# Mutational analysis of a minibinder for a Microbispora sensor histidine kinase

The starting design is a 63-residue minibinder whose two helices lie along a largely helical surface of a sensor histidine kinase from Microbispora. The target sequence may represent a single domain of that protein. All complexes described here are models, and every binding outcome is a prediction drawn from them, not a measurement.

Target sequence: MGFTVDAAGNALKADPERARGLLTQIRTQVAEAGAGVRRLVRGLRPPELAQLGLAGAVEHTAATLGAGGVEIEVTAGDVSGLPAAVEVTAYLVAREALTNAVRHGGPRRCAVRLGRTTDGFELSVRDDGSGLAPEAVPGVGLTSMRERVEELDGKLTIDAAPGGGTVVAAWIPL

Starting design: SSTRATLRKVEAIRQKTQAIIDATEAELREIVRALGPDSPLAIQFMREFQEIKEEFESIYKNV

The two are predicted to dock like this:
Amino acid sequence: MGFTVDAAGNALKADPERARGLLTQIRTQVAEAGAGVRRLVRGLRPPELAQLGLAGAVEHTAATLGAGGVEIEVTAGDVSGLPAAVEVTAYLVAREALTNAVRHGGPRRCAVRLGRTTDGFELSVRDDGSGLAPEAVPGVGLTSMRERVEELDGKLTIDAAPGGGTVVAAWIPL
Amino acid sequence: SSTRATLRKVEAIRQKTQAIIDATEAELREIVRALGPDSPLAIQFMREFQEIKEEFESIYKNV
């Protein structure tokens, strides 16, 4: 069988071994990119989120904050397959909103709801305390929550709840 | 914030790796053309490359 070898090492000729080399090289590059991305994403997650997942981390926060007598109900819908940035933001916002609810306004009950919707991801934290004054200047925690949500093209609202208390609601597109 | 900084690093990895994928695709397609695009080996190489591109895209699905 006759065979012509490209003396210049030209990868543009019919060279199956060059093609195999390219495929091996690009597969390695993609695997290394994947490992790097996974490492960066792993660094985003607080320990509680990494260990327990989103629903578990929120439930753990609720149990800790409710130890002082506030009844905290957590309702988690579908939280599977969320982008890591959304998951981290949801946890941090839920933690901050719950902390604010428990430590201000003297509530008896708080409710946290989170999950996927048709249009994205939703999170709400509602309490039955005295609420925030409508004209109150946002604190560092409120500004931080809004910035985190807006970084993901979402929206955060803080409103008085019907019957008293506060509702913090966030929506993030998926 | 640290989330925004991390997402920018992820995007940098994506852009760098995409450039390598694009350069690899160009060279691979010249080899495939020389083999004949209907040859079983050329078909196998392009199928394998397509699988690698799909793996690459999946990296960013849950970021």

The binder's first helix begins near target Glu151 and Ala85, then follows a nonpolar track through Leu44, Leu40, Val37, Ala33, Ile26 and Ala19. The second helix runs back along target Pro16, Leu23, Val30 and Val37. Salt bridges join binder Glu27 to target Arg18 and binder Glu48 to target Arg27. Each variant is made from the best design so far and compared with it.

## 1. Position 10

Serine in place of Val10 is neither favored nor disfavored by the calculation. In the first helix, valine rests against target Val37 and Leu40, which the smaller, polar serine only grazes. Valine is the more natural partner for these hydrocarbon side chains, but the neighboring contacts apparently suffice. The mutation is not carried forward.

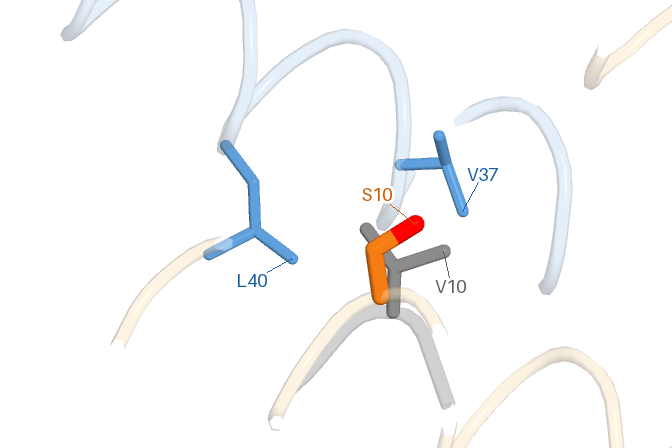
Serine in place of Val10 beside target Val37 and Leu40, with the old side chain in gray, the new one in orange and target residues in blue. Here and below, any dashes link polar atoms that lie close in one sampled model; the discussion ignores those that don't recur across predictions.

## 2. Position 28

With valine in place of Leu28, the prediction is essentially unchanged. Leucine at this first-helix position meets target Ala19, whereas valine meets target Leu22. Trading one nonpolar contact for another plausibly evens out, and Leu28 stays.

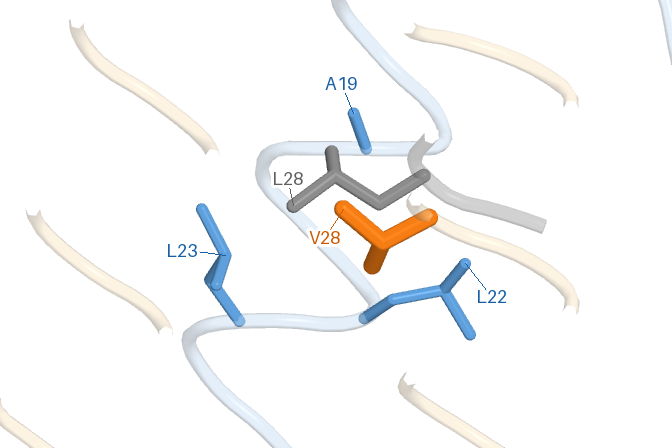
Valine in place of Leu28, with target Ala19, Leu22 and Leu23.

## 3. Positions 35 and 62

Phenylalanine in place of Leu35, together with leucine in place of Asn62, gives a neutral result. At the end of the first helix, the ring extends leucine's contact with target Ala14 to Asp15 and Pro16, while binder Ile59 loses target Ala33. Residue 62, in the terminal loop, keeps its hydrogen bond to target Ala84, which joins two backbones and needs no particular side chain. Neither mutation is kept.

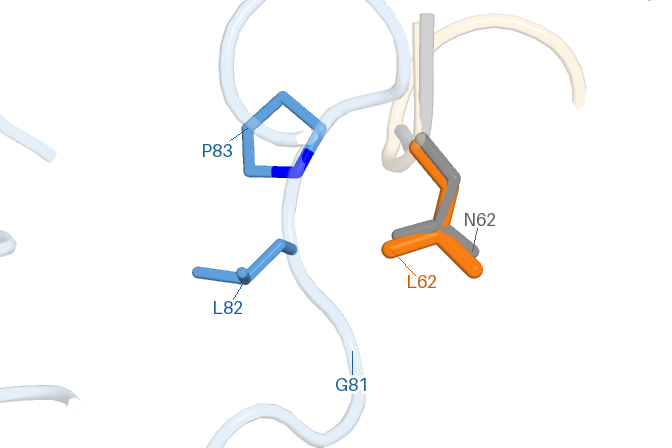
Leucine in place of Asn62, with target Gly81, Leu82 and Pro83.

## 4. Positions 30 and 48

The calculation shows no preference for a variant with glutamine in place of Glu30 and phenylalanine in place of Glu48. Residue 30 gives up a marginal contact with target Leu12, which binder Ala34 now meets. On the second helix, Phe48 cannot form the salt bridge to target Arg27, but it lies against that side chain and Leu23. Nonpolar contact may compensate for the lost charge pair. Both glutamates remain.

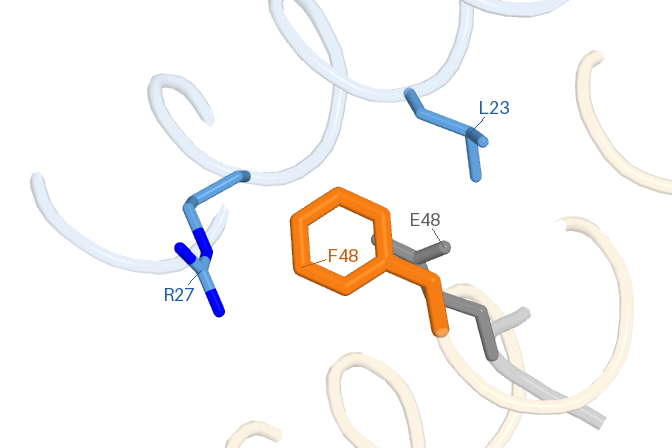
Phenylalanine in place of Glu48, with target Leu23 and Arg27.

## 5. Position 45

Tyrosine in place of Phe45 makes no appreciable difference to the calculation. The original ring, on the second helix, sits among target Pro16, Ala19, Arg20 and Leu23. Tyrosine loses Arg20, holds the others and adds a hydrogen bond to the Pro16 backbone. That bond may only repay the cost of drawing a hydroxyl out of water. Phe45 is retained.

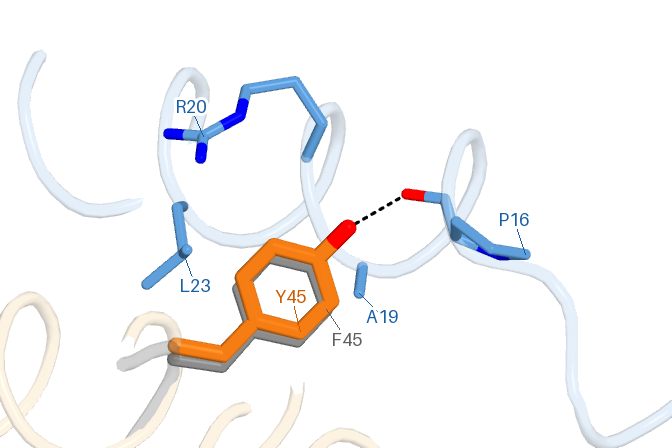
Tyrosine in place of Phe45, with target Pro16, Ala19, Arg20 and Leu23.

## 6. Position 59

A variant carrying tyrosine in place of Ile59 comes out level with the best design so far. Late in the second helix, isoleucine covers target Ala33, Gly34 and Val37. Tyrosine instead contacts Val30 and Gly34, and binder Ile21 also reaches Val30. The small target residues here seem to leave room for a ring without rewarding it, and the mutation is set aside.

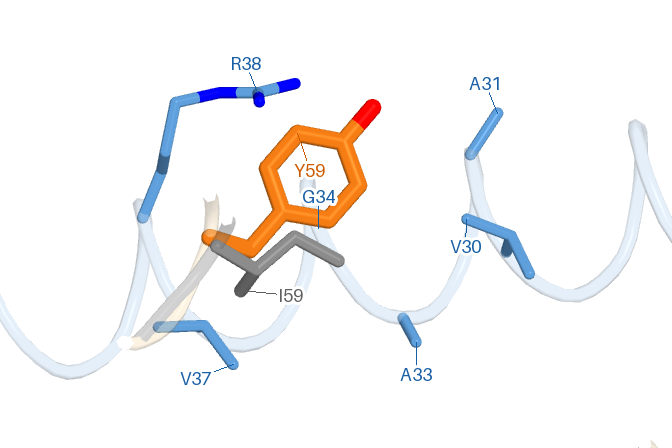
Tyrosine in place of Ile59, with target Val30, Ala33, Gly34 and Val37.

## 7. Positions 9 and 27

Arginine in place of Lys9, combined with proline in place of Glu27, leaves the prediction about where it was. Arginine leans on target Leu40 as lysine does. Proline forfeits the salt bridge to target Arg18 and only skims Arg18 and Leu22. The Glu48 salt bridge also disappears, and binder Ile20 and Ile21 leave target Ile26.

Proline tends to distort a helix, which may explain this wider rearrangement. New contacts, from binder Thr17 to target Val30 and from binder Leu28 and Ile52 to target Leu23, may offset the losses. The pair is not adopted.

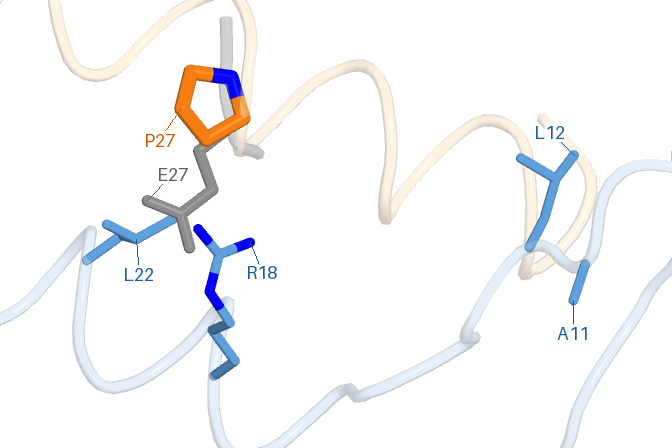
Proline in place of Glu27, with target Arg18 and Leu22.

## 8. Position 59

Glutamine in place of Ile59 is likewise neutral in the calculation. It keeps isoleucine's contact with target Gly34 and exchanges those with Ala33 and Val37 for a hydrogen bond to the Val30 backbone. Binder Ile21 gains contact with Val30 while binder Glu55 loses it. Position 59 thus appears to accept aliphatic, aromatic and polar side chains, and isoleucine stays.

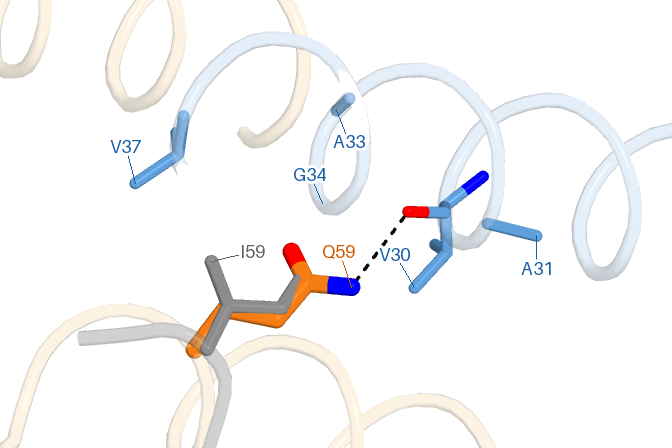
Glutamine in place of Ile59, with target Val30, Ala33, Gly34 and Val37.

## 9. Position 24

The calculation does not distinguish isoleucine in place of Thr24 from the best design so far. Threonine, in the first helix, touches target Ile26, and the larger, nonpolar isoleucine also reaches Leu22 and Gln25. Binder Val63 gains a backbone hydrogen bond with target Ala85, but binder Ile20 loses Ile26. Broader contact brings no predicted gain here, and Thr24 is kept.

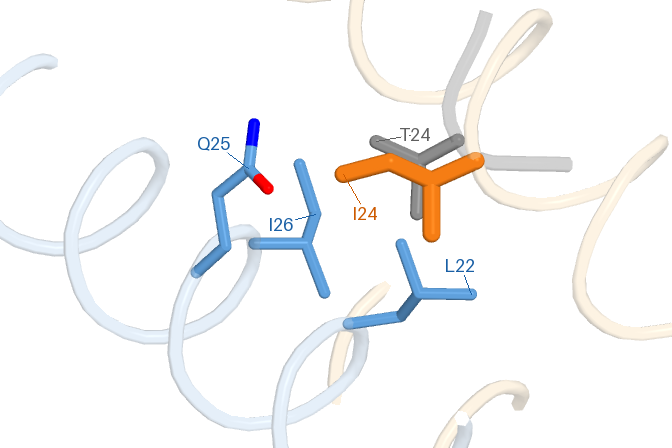
Isoleucine in place of Thr24, with target Leu22, Gln25 and Ile26.

## 10. Positions 30 and 52

Methionine in place of both Glu30 and Ile52 produces no clear shift in the prediction. Met30 finds no lasting partner, and binder Ala34 picks up target Leu12. On the second helix, flexible Met52 covers target Ile26, Arg27 and Val30, as isoleucine does.

Target Arg27 moves its salt bridge from binder Glu48 to Glu55, while keeping a backbone-mediated hydrogen bond with Glu48. Binder Phe49 loses target Ile26, and binder Ile59 loses target Ala33. These changes seem to cancel, and neither methionine is carried forward.

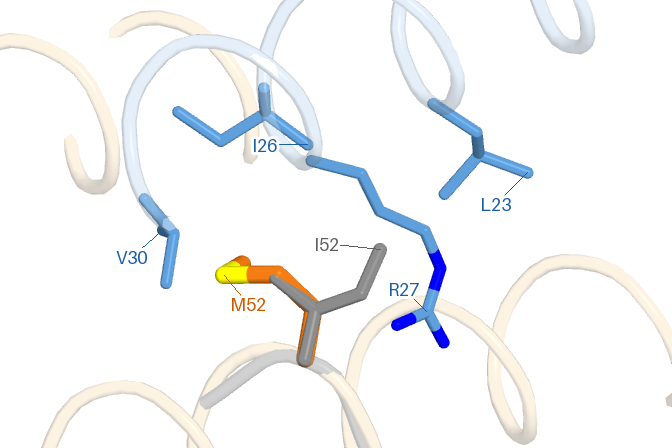
Methionine in place of Ile52, with target Ile26, Arg27 and Val30.

## 11. Positions 34 and 56

Glycine in place of Ala34, with histidine in place of Phe56, is favored by the calculation. Near the end of the first helix, alanine touches target Lys13 and Ala14, whereas glycine only brushes target Thr4. On the second helix, histidine preserves phenylalanine's contact with target Val30, which binder Thr17 now also reaches.

Glycine's flexibility or histidine's smaller ring could let the helices settle differently, but neither mutation is tested alone. This variant becomes the best design so far, and both mutations are carried forward.

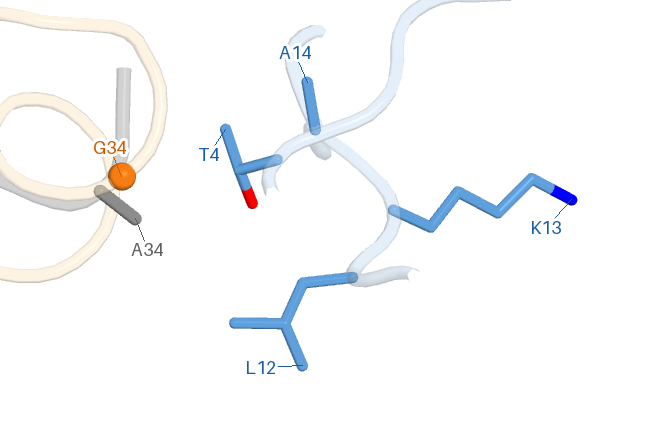
Glycine in place of Ala34, with target Thr4, Lys13 and Ala14.

## 12. Positions 7 and 56

Isoleucine in place of Leu7, paired with lysine in place of His56, is disfavored by the calculation. Both positions keep their partners, target Ala85 for residue 7 and target Val30 for residue 56. However, binder Thr17 loses target Val30 and Ala33. Branching close to the backbone at position 7, or a charge beside nonpolar Val30, could disturb the fit. The two effects cannot be separated, and both mutations are discarded.

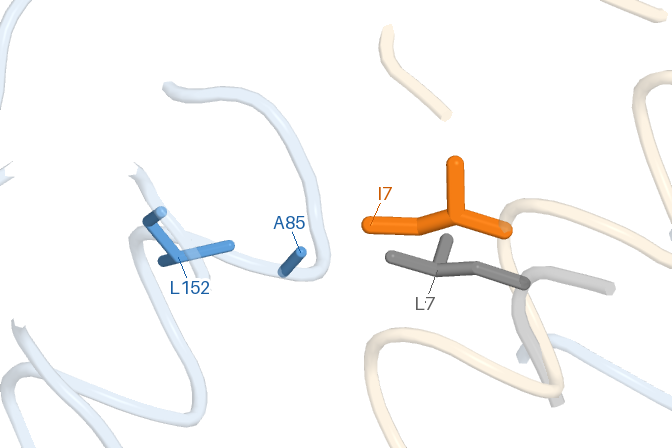
Isoleucine in place of Leu7, with target Ala85 and Leu152.

## 13. Positions 34 and 62

With glutamate in place of Gly34 and glutamine in place of Asn62, the calculation registers little change. Glutamate trades a faint contact with target Thr4 for proximity to the similarly charged Asp15, while Gln62 preserves the backbone bond to target Ala84. The potential repulsion carries no evident net cost, which suggests that glycine is not indispensable. Gly34 and Asn62 remain.

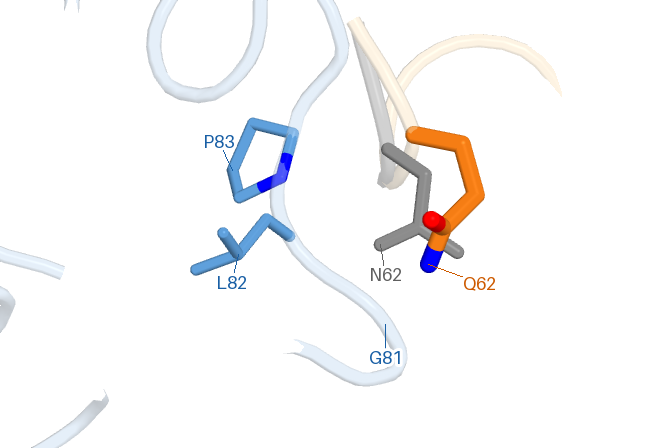
Glutamine in place of Asn62, with target Gly81, Leu82 and Pro83.

## 14. Positions 6 and 35

The calculation disfavors serine in place of Thr6 together with histidine in place of Leu35. Threonine spans target Leu40 and Leu44, but serine, lacking its methyl group, holds only Leu44. Histidine gives up leucine's contact with target Ala14 and scarcely reaches Pro16. Nonpolar contact thus thins at both ends of the first helix, and either loss could be responsible. Neither mutation is retained.

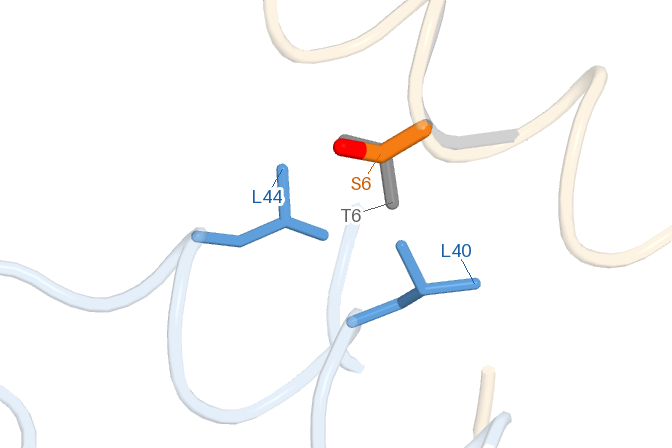
Serine in place of Thr6, with target Leu40 and Leu44.

## 15. Position 6

Valine in place of Thr6 fares about the same as the best design so far. It has nearly the shape of threonine and bridges the same target residues, Leu40 and Leu44. The hydroxyl therefore seems dispensable, with the branched shape perhaps mattering more. Thr6 stays.

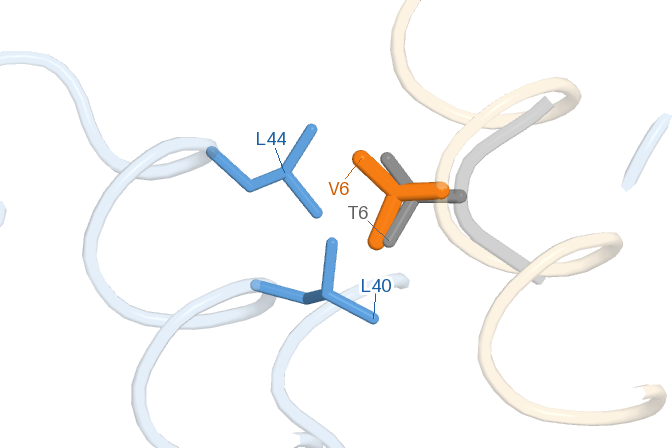
Valine in place of Thr6, with target Leu40 and Leu44.

## 16. Position 3

Valine in place of Thr3 is favored by the calculation. At the start of the first helix, threonine makes only glancing contact with target Leu44, Ala85 and Glu151, whereas valine sits firmly against Ala85. Replacing a hydroxyl with a methyl group probably suits this nonpolar spot and avoids burying a poorly satisfied polar group. The gain can be assigned to this single mutation, which joins Gly34 and His56 in the best design so far.

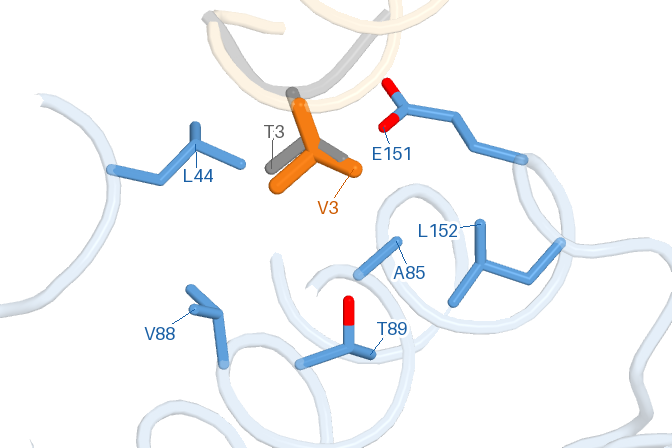
Valine in place of Thr3, with target Leu44, Ala85, Val88, Thr89, Glu151 and Leu152.

## 17. Positions 6 and 60

Combining valine in place of Thr6 with phenylalanine in place of Tyr60 has no clear effect on the prediction. Val6 again spans target Leu40 and Leu44, and the second-helix ring stays against target Val37 without its hydroxyl. Binder Ile59 gains target Val30, while binder Ile20 loses target Gln29 and binder Thr17 loses target Val30 and Ala33. Those Thr17 losses also occur in the disfavored variant 12, so they are unlikely to explain that result by themselves. The pair is not kept.

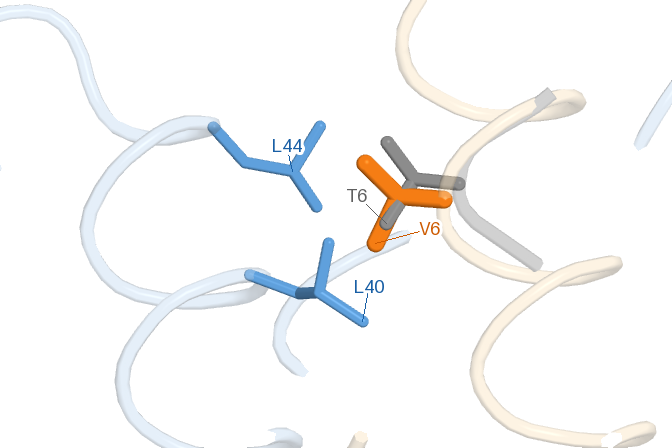
Valine in place of Thr6, shown with target Leu40 and Leu44.

## 18. Position 52

Leucine in place of Ile52 is neither favored nor disfavored. The differently branched side chain holds target Ile26 and Arg27 but releases Val30. Binder Ile20 and Ile21 also lose Ile26, while binder Leu35 gains target Pro16. This region appears to tolerate several nonpolar arrangements, and Ile52 remains.

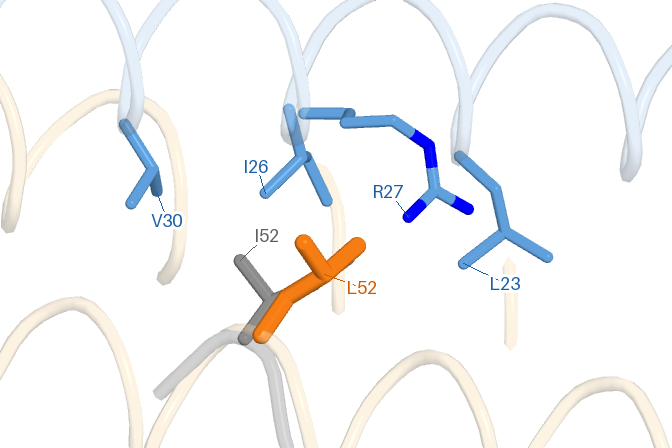
Leucine in place of Ile52, with target Ile26, Arg27 and Val30.

## The final design

The best design overall is variant 16, which carries Val3, Gly34 and His56. The calculation favors it over the starting design by a large margin, and its interface is predicted with confidence. In this model, binder Gly34 makes a backbone hydrogen bond to target Thr4, and binder Glu48 no longer forms a salt bridge with target Arg27.

Final design: SSVRATLRKVEAIRQKTQAIIDATEAELREIVRGLGPDSPLAIQFMREFQEIKEEHESIYKNV

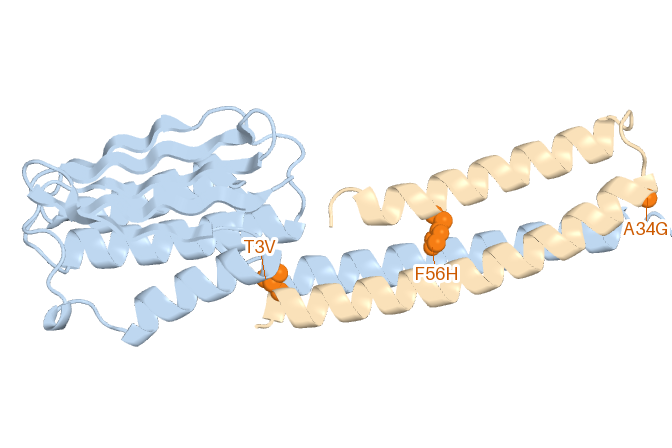
The whole final complex, with the target in pale blue, the binder in pale orange and the side chains that differ from the start as orange spheres.

## What the target wants from a binder

The predictions favor continuous, mostly nonpolar coverage of the target's helical face. The clearest preference is for valine over threonine at binder position 3, against target Ala85, which binder Leu7 also contacts. Threonine or valine suits position 6, across target Leu40 and Leu44.

In the center, binder Ile13, Thr17, Ile20, Ile21, Phe49 and Ile52 cover target Ile26, Val30, Ala33 and Val37, although only position 52 is varied, accepting leucine or methionine. Position 45 takes either phenylalanine or tyrosine against target Pro16, Ala19 and Leu23, and position 35 takes leucine or phenylalanine near target Ala14. Gly34 and His56 are favored as a pair, with their separate contributions unresolved.

The predictions argue against combining Ile7 with Lys56, or Ser6 with His35. They are largely indifferent to the substitutions tried at positions 10, 24, 28, 59 and 62, and neither starting salt bridge appears essential. Extra bulk or an added hydrogen bond is not reliably rewarded, so the calculation favors preserving the nonpolar contacts at both ends of the first helix and seating a compact hydrophobic side chain against target Ala85.